# Side-chain swaps in a nanobody against a DUF4878 protein

The target is a DUF4878 domain-containing protein from Thiorhodococcus drewsii: MMSRIKYGVVSLLMCGLTACSDGPADTAEQFLFELSHCNFENAKKLSTDLTGQMIDVMKMTGFPCDPNAEFEIVEKKIDGYQAVVSFREGTNKDSELQVIHLVKHDGVWKVNEQKR

The starting binder is a nanobody (VHH): QVQLQESGGGLVQAGGSLRLSCAASGSDFDIDLVTWYRQAPGKQREWVATMMGSIPMGYASSVEGRFTLSRDNAKNTVYLQMNSLKPEDTAVYYCNLYSDGRDYWGQGTQVTVSS

Structure prediction before any mutation:
């Protein structure tokens, strides 16, 4: 298996879908996968409640699915119950790094993009 | 009270660039979701791009590769960089901000691309 393959996808063999909550990078990668495939209920399960409400609003905007979208996790930074995961979309080397914010709640990392 | 201001529109020749801004004013206003729409004369309003929190979620196929979302949290402002503009990009561009269960709309900014 090549090192450039999505971490969440590669980890499926070792931990399965429900067990891929080992770290914030795994959560972030699974979240991006679920969103790109229009699996909004699965993406919400990986998110805080307030971020899940944002997903409900977003899906009404005309946002299209792109099941061919690929994401590369580049870096993670963990500070206690908070994490920031950096990622790049696609194979375009000129793609800017994007970040995803996560919080740990009851031992589980969840995406938290609500800024309150 | 939150006030929303779009800016950066104007007249530009085909192949040119513009950067639209969507700025929210008001203390403690957080931008949760940003959506850009556009409406050309006689056409329905169309989705252009969406940013959820800090994540650019996607672009309409007609603008992908040419338009880029970004944000500046210190200024509570979201930007739409529009490159390689075409006459078919001519429209009024609207910013919709979602915050704390509520939608906010600006008045729109006109973009006109001449050949």
């Amino acid at each position: 298996m090549m090192s450039r393959i999505k971490y969440g996808v590669v980890s499926l063999l070792m931990c399965g879908l429900t067990a891929c909550s080992d770290g914030p990078a795994d959560t972030a990668e699974q979240f991006l996968f679920e969103l790109s495939h229009c699996n909004f209920e699965n993406a919400k399960k990986l998110s805080t409640d307030l971020t899940g409400q944002m997903i409900d609003v977003m899906k009404m905007t005309g946002f299209p699915c792109d099941p061919n979208a690929e994401f590369e996790i580049v870096e993670k930074k963990i500070d206690g119950y908070q994490a920031v995961v950096s990622f790049r979309e696609g194979t375009n080397k000129d793609s800017e790094l994007q970040v995803i914010h996560l919080v740990k709640h009851d031992g589980v990392w969840k995406v938290n993009e609500q800024k309150r | 009270q939150v006030q929303l201001q779009e800016s950066g529109g104007g007249l530009v020749q085909a192949g040119g660039s513009l950067r639209l801004s969507c700025a929210a004013s008001g203390s403690d206003f957080d931008i949760d979701l940003v959506t850009w729409y556009r409406q050309a004369p006689g056409k329905q309003r169309e989705w252009v791009a969406t940013m959820m929190g800090s994540i650019p979620m996607g672009y309409a196929s007609s603008v992908e590769g040419r338009f880029t979302l970004s944000r500046d949290n210190a200024k509570n402002t979201v930007y739409l960089q529009m490159n390689s503009l075409k006459p078919e990009d001519t429209a009024v561009y609207y910013c919709n901000l979602y915050s704390d269960g509520r939608d906010y709309w600006g008045q729109g900014t006109q973009v006109t691309v001449s050949s």

The site has a largely hydrophobic side, where target F31, L35, M54, I55, V57 and M58 lie in helices, and a more polar side, with Q98 and H101 on a strand and E113, Q114 and K115 in the tail. The nanobody's CDR2 loop spans both, CDR1 meets a helix and the tail, and CDR3 touches target V57. Framework W47 covers target T61 through P64.

All structures and outcomes here come from computation, not from measurements of binding. Numbering runs sequentially along each chain and follows no antibody scheme. Every swap is in the binder, and each mutant is built on and compared with the running best, initially the starting design.

## Mutant 1: G53->S

Problem: G53 in CDR2 only grazes target M54 and E113. What happens when it gains a small polar side chain?

Solution: The swap is predicted to diminish binding and is dropped. S53 lies against target E113 and hydrogen-bonds to its side chain and backbone. However, binder S54 loses its bonds to target H101 and the V99 backbone, and its own backbone bond to E113. The new bonds probably cost a better network next door.

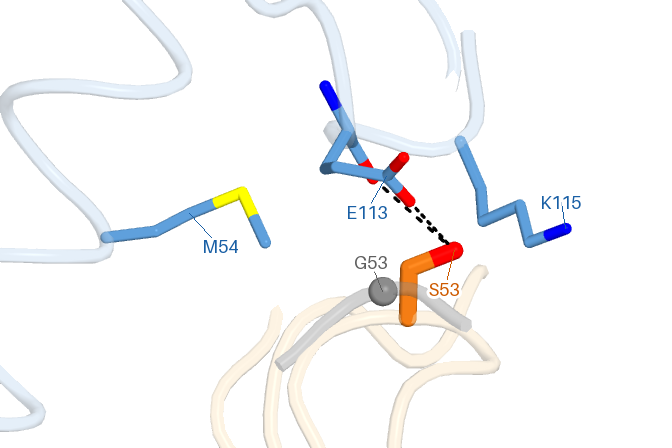
G53->S with target M54, E113 and K115, showing the old residue in gray, the new in orange and the target's in blue. The close-ups each come from a single predicted structure, whose polar contacts are dashed; only those that persist from model to model count as bonds in the text.

## Mutant 2: S99->D/D100->E

Problem: In CDR3, S99 has no stable target contact and D100 just brushes target Q114. Does making this stretch more acidic matter?

Solution: The pair is predicted to diminish binding greatly, so the start remains the running best. Neither new residue holds a target contact, and binder M52 loses target M58. These contacts do not explain so large a drop.

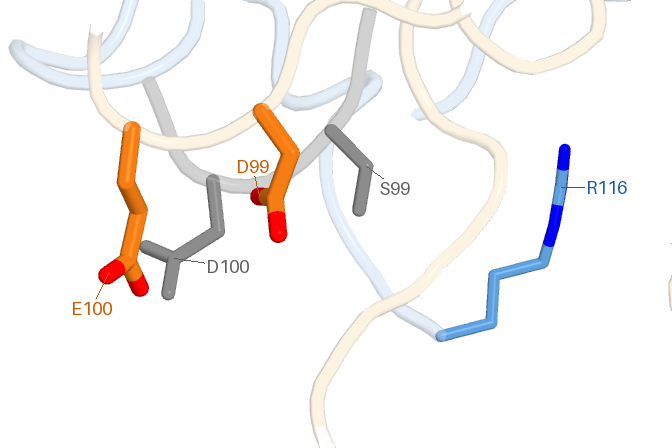
S99->D/D100->E, shown with target R116.

## Mutant 3: P56->R

Problem: P56 in CDR2 rests against target Q98. How does a long, positive side chain fare in place of the rigid ring?

Solution: Arginine is predicted to boost binding, and this mutant becomes the running best. R56 still touches target Q98, adds a backbone hydrogen bond to it, and forms a salt bridge with target E96. Elsewhere, binder N73 bonds to the target's R116 backbone, and binder D32 and Y98 gain packing against Q114 and M54 respectively, though M52 loses target M58. Charge pairing likely helps, as may the backbone NH that proline lacks.

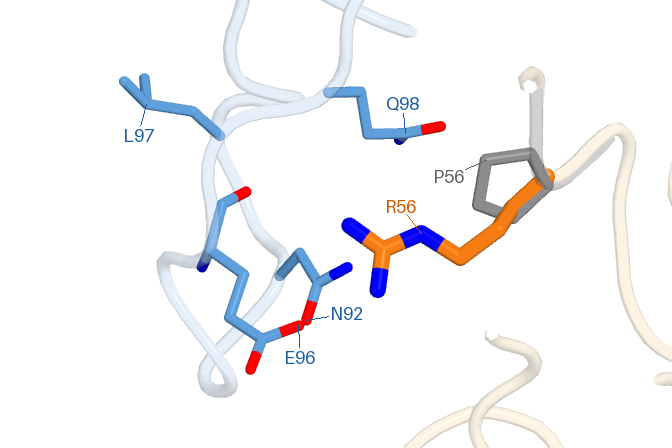
P56->R with target E96, L97 and Q98.

## Mutant 4: G53->S

Problem: With R56 in place, binder G53 lightly touches target M54, E113 and R116. Does serine behave differently in this setting?

Solution: Again it is predicted to diminish binding, and glycine stays. S53 bonds to target E113 as before, while binder S54 loses its bond to H101 and its backbone bond to E113. Binder M52 also leaves target I55. The repeat suggests a local conflict that R56 does not relieve.

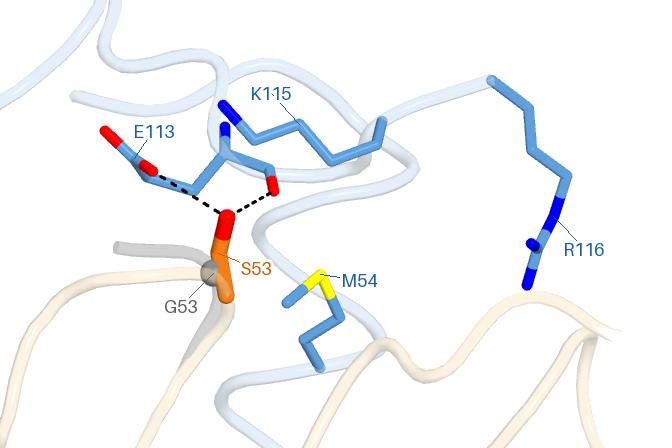
G53->S beside target M54, E113, K115 and R116.

## Mutant 5: G53->D/Y98->W

Problem: Binder G53 sits near target E113, and Y98 in CDR3 lies against target M54 and V57. What do an acid and a larger ring do together?

Solution: They are predicted to diminish binding, and neither is kept. D53 makes a backbone hydrogen bond to target E113 but brings two negative charges close. W98 retains tyrosine's partners, while binder D32, L33 and T35 lose contacts in CDR1. Repulsion is a plausible cause, though the swaps cannot be judged separately.

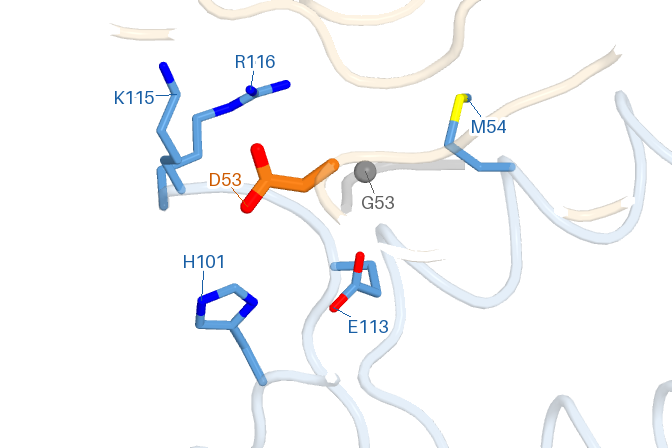
G53->D with target M54, H101, E113, K115 and R116.

## Mutant 6: Y98->I

Problem: Can a branched aliphatic side chain stand in for binder Y98 against target M54 and V57?

Solution: Isoleucine is predicted to diminish binding, so tyrosine remains. I98 touches V57 but not M54, and packing also disappears between binder D32 and target Q114, and between binder T35 and target T61. Isoleucine seems too short to span this turn of helix.

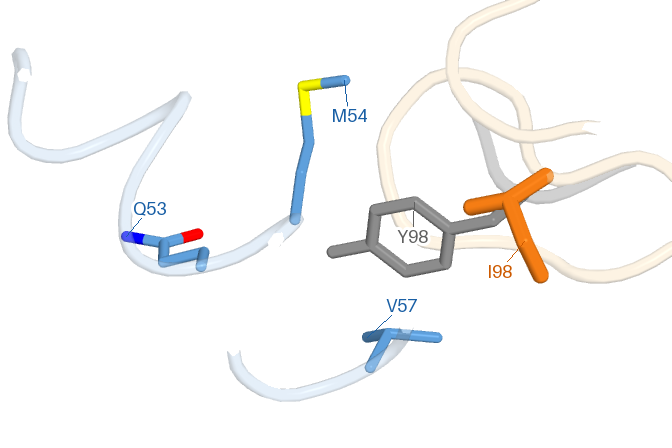
Y98->I with target Q53, M54 and V57.

## Mutant 7: D30->S/M52->F

Problem: D30 in CDR1 touches target K115, while M52 in CDR2 nestles against target F31, M54 and I55. What follows from removing the charge at one and installing a ring at the other?

Solution: The combination is predicted to boost binding, and both swaps join R56 in the running best. S30 still touches K115. F52 keeps methionine's partners and adds target T51, M58 and E113. Binder T50 now meets target M58, binder I55 meets target F87, and binder D32 bonds to target Q114. Better filling of the hydrophobic pocket is a reasonable explanation, but S30 may contribute too.

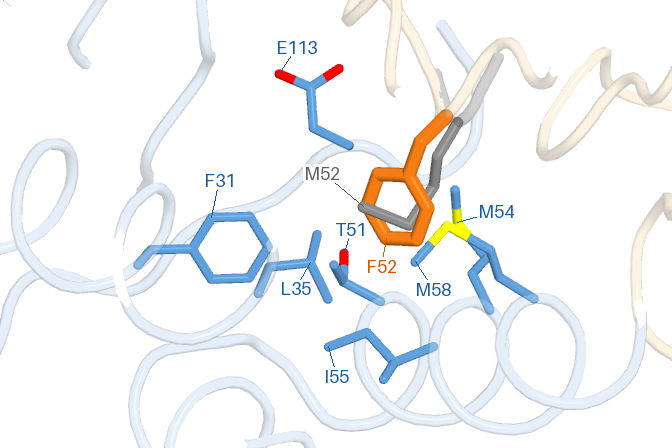
M52->F among target F31, L35, T51, M54, I55, M58 and E113.

## Mutant 8: G53->E

Problem: Binder G53 still makes only glancing contact with target M54, E113 and R116. What does a longer, flexible acid do here?

Solution: Glutamate is predicted to diminish binding sharply and is discarded. The model cannot place this mutant reliably, so there are no new contacts to read. Crowding and repulsion from target E113 are possible causes; serine's results suggest that charge is not the whole story.

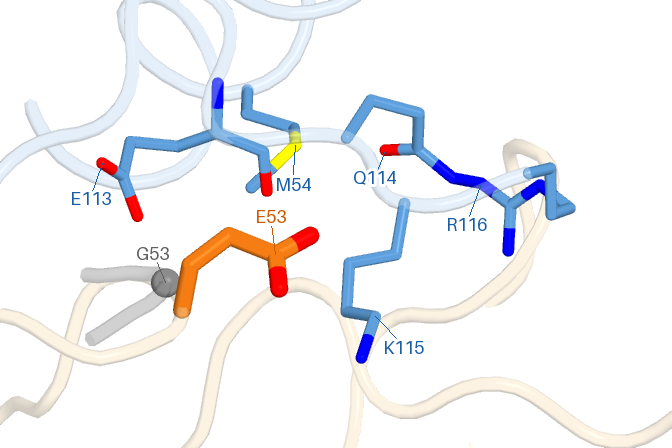
G53->E, shown with target M54, E113, Q114, K115 and R116.

## Mutant 9: D32->Y/Y98->V

Problem: D32 in CDR1 touches target M54 and Q114, hydrogen-bonding to Q114 and the K115 backbone. Binder Y98 covers target M54 and V57. What if the first grows and the second shrinks?

Solution: This mutant is predicted to diminish binding steeply, leaving the running best unchanged. Y32 touches target M54, Q114 and K115 without aspartate's hydrogen bonds, and V98 reaches only V57. Binder S30 loses target K115, and binder D100 loses its bond to Q114. Lost polar bonds and reduced helix coverage may both matter.

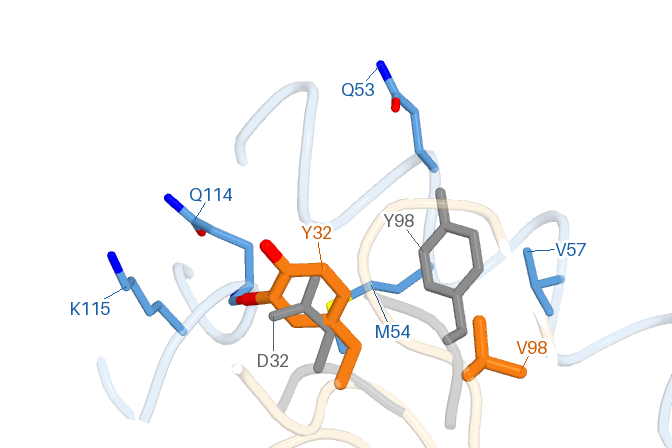
D32->Y/Y98->V with target Q53, M54, V57, Q114 and K115.

## Mutant 10: Y98->K

Problem: Lysine offers a long carbon chain with a charged tip. How does it compare with binder Y98 on target M54 and V57?

Solution: It is predicted to diminish binding by a wide margin, and Y98 stays. K98 contacts only V57, while hydrogen bonds from binder D32 to target Q114 and binder S54 to target H101 vanish. Like isoleucine and valine, lysine misses M54, and its charge probably suits this nonpolar patch poorly.

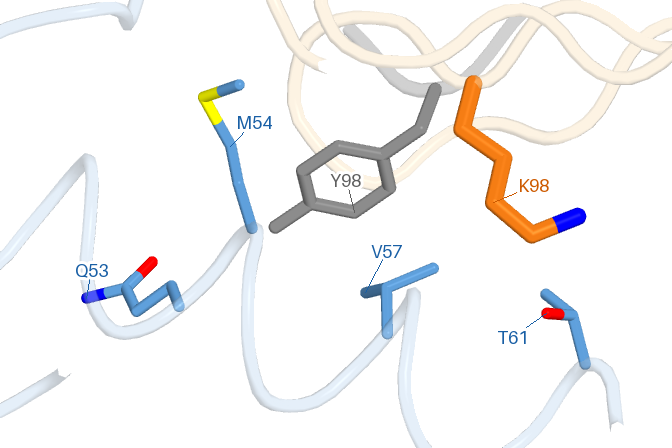
Y98->K beside target Q53, M54, V57 and T61.

## Mutant 11: L33->E/F52->M

Problem: L33 in CDR1 leans on target V57 and M58, and binder F52 occupies the pocket around target F31. What comes of an acid at 33 with methionine restored at 52?

Solution: Together they are predicted to diminish binding and are set aside. E33 keeps leucine's partners and bonds to the M58 backbone. M52 gives up target T51, M58 and E113, binder T50 leaves M58, and binder D32 loses its Q114 bond. An emptier pocket, a charge on a hydrophobic surface, or both could be responsible.

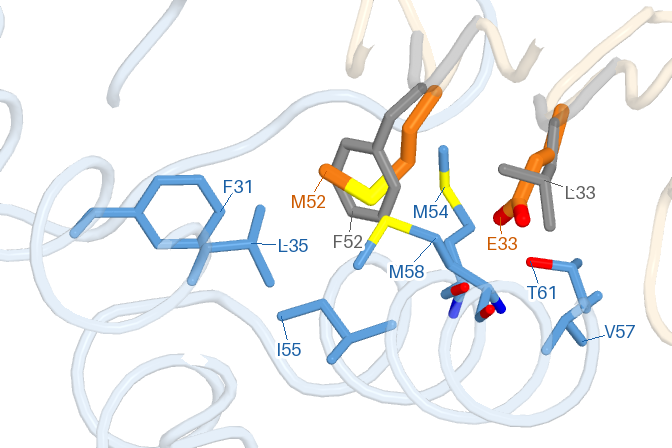
L33->E/F52->M with target F31, M54, I55, V57 and M58.

## Mutant 12: F52->W

Problem: Binder F52 contacts target F31, T51, M54, I55, M58 and E113. How does this pocket respond to a bigger ring?

Solution: Tryptophan is predicted to diminish binding greatly, so F52 is retained. W52 keeps all those partners and adds target L35, and binder D100 gains a salt bridge with target K115. Yet binder D32 loses target Q114, and binder W47 loses target G62. The extra bulk may shift the nanobody, gaining local contact at the expense of overall fit.

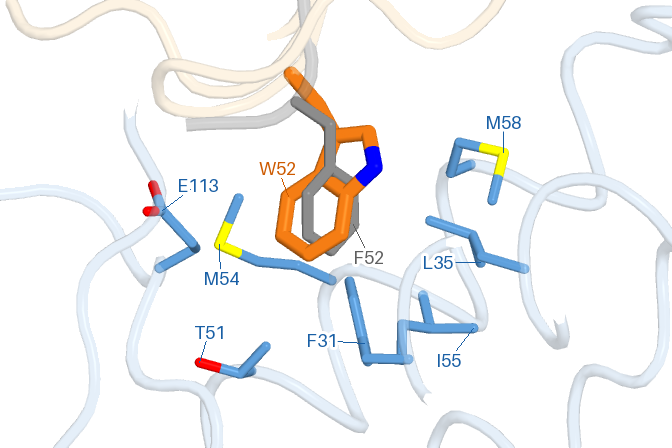
F52->W among target F31, L35, T51, M54, I55, M58 and E113.

## Mutant 13: L33->M

Problem: Binder L33 rests on target V57 and M58. Does an unbranched hydrophobic side chain change things?

Solution: Predicted binding is about the same, and the running best keeps leucine. M33 touches the same residues, suggesting that either nonpolar shape serves this surface.

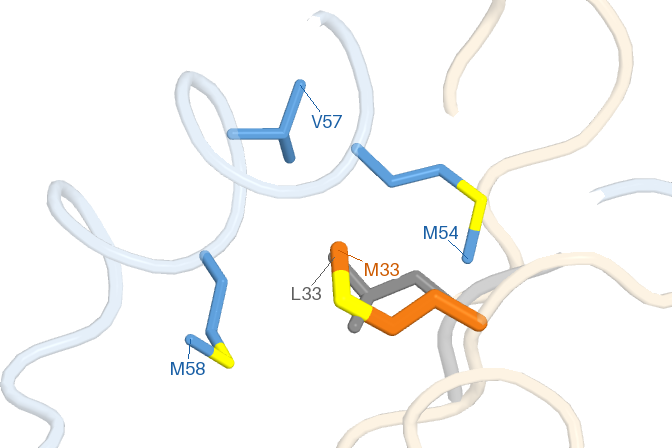
L33->M with target M54, V57 and M58.

## Mutant 14: D100->Q

Problem: D100 in CDR3 now hydrogen-bonds to target Q114. What is the effect of a longer, neutral amide?

Solution: The swap leaves predicted binding essentially unchanged and is not adopted. Q100 merely brushes Q114, so neither the bond nor the charge appears essential here.

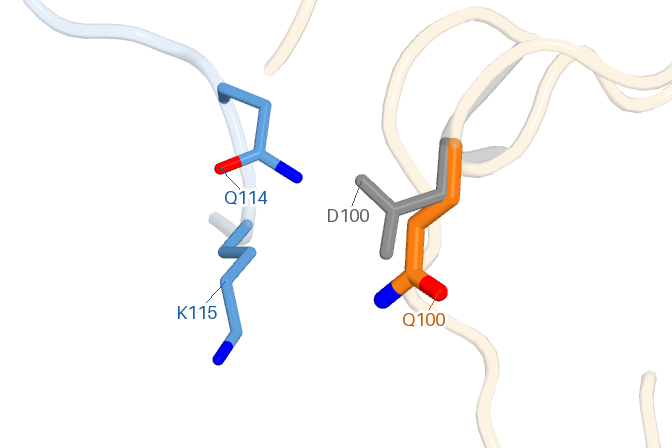
D100->Q with target Q114 and K115.

## Mutant 15: T35->G/F52->M

Problem: T35 in CDR1 now only skims target T61, while binder F52 sits among target F31, M54 and their neighbours. What happens with glycine at 35 and methionine at 52?

Solution: These swaps are predicted to diminish binding, and neither is carried forward. G35 has no lasting contact. M52 gains target L35 but loses T51 and I55. Binder T50 moves from target M58 to F63 and binder D100 pairs with target K115, while binder D32 loses its Q114 bond and W47 loses target G62. Losing the ring plausibly hurts, although glycine could also loosen the nanobody's backbone.

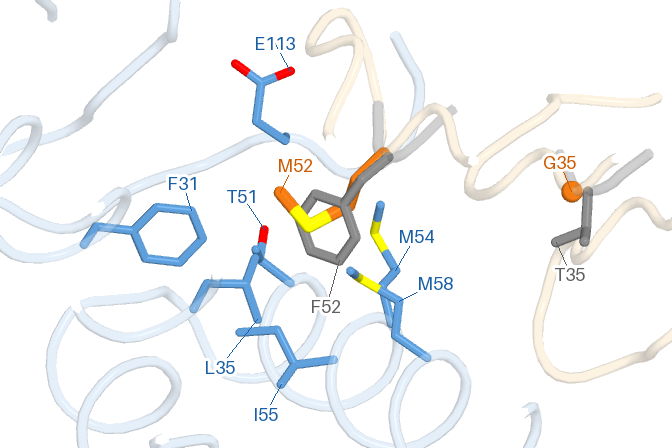
T35->G/F52->M with target F31, L35, T51, M54, I55, M58 and E113.

## Mutant 16: D32->N

Problem: Binder D32 lies against target M54 and Q114 and bonds to Q114 and the K115 backbone. Can a neutral residue of similar shape do that job?

Solution: Asparagine is predicted to diminish binding, so D32 stays. N32 preserves the packing but loses the hydrogen bonds. As tyrosine loses them too, the carboxylate's ability to accept them is probably what counts.

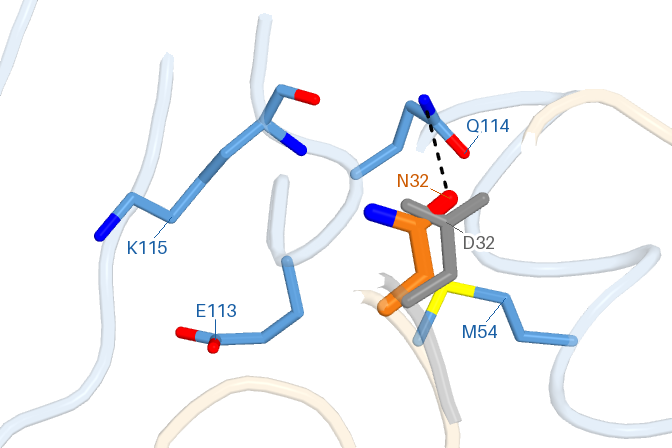
D32->N beside target M54, E113, Q114 and K115.

## The final design: D30->S/M52->F/P56->R

The overall best is mutant 7, whose accumulated swaps are predicted to boost binding greatly over the start, with a confidently modelled interface.

Its sequence is: QVQLQESGGGLVQAGGSLRLSCAASGSDFSIDLVTWYRQAPGKQREWVATMFGSIRMGYASSVEGRFTLSRDNAKNTVYLQMNSLKPEDTAVYYCNLYSDGRDYWGQGTQVTVSS

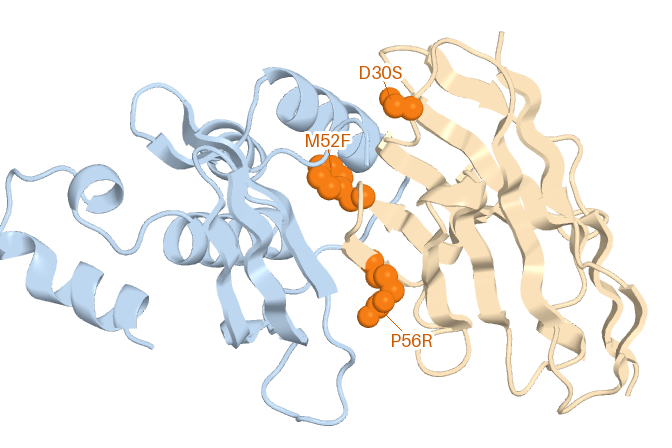
The whole final complex, with the target in pale blue, the binder in pale orange and the side chains changed from the start as orange spheres.

## What does this target want from a binder?

On the helices, the predictions favor hydrophobic side chains of fitting size. Phenylalanine is preferred at binder 52, clearly over tryptophan and probably over methionine, which is compared only alongside other swaps. Tyrosine at 98 spans target M54 and V57, and position 33 accepts leucine or methionine. Binder W47, I55 and M57 supply further packing but are untested.

On the polar side, they favor arginine at binder 56 facing target E96, aspartate at 32 bonding to the target's tail, and glycine at 53, which appears to preserve the hydrogen bonds of binder S54. Position 100 tolerates glutamine.

They disfavor serine or acids at binder 53, isoleucine or lysine at 98, asparagine at 32, and S99->D/D100->E. Above all, they caution against adding contacts at one position when doing so breaks hydrogen bonds at another.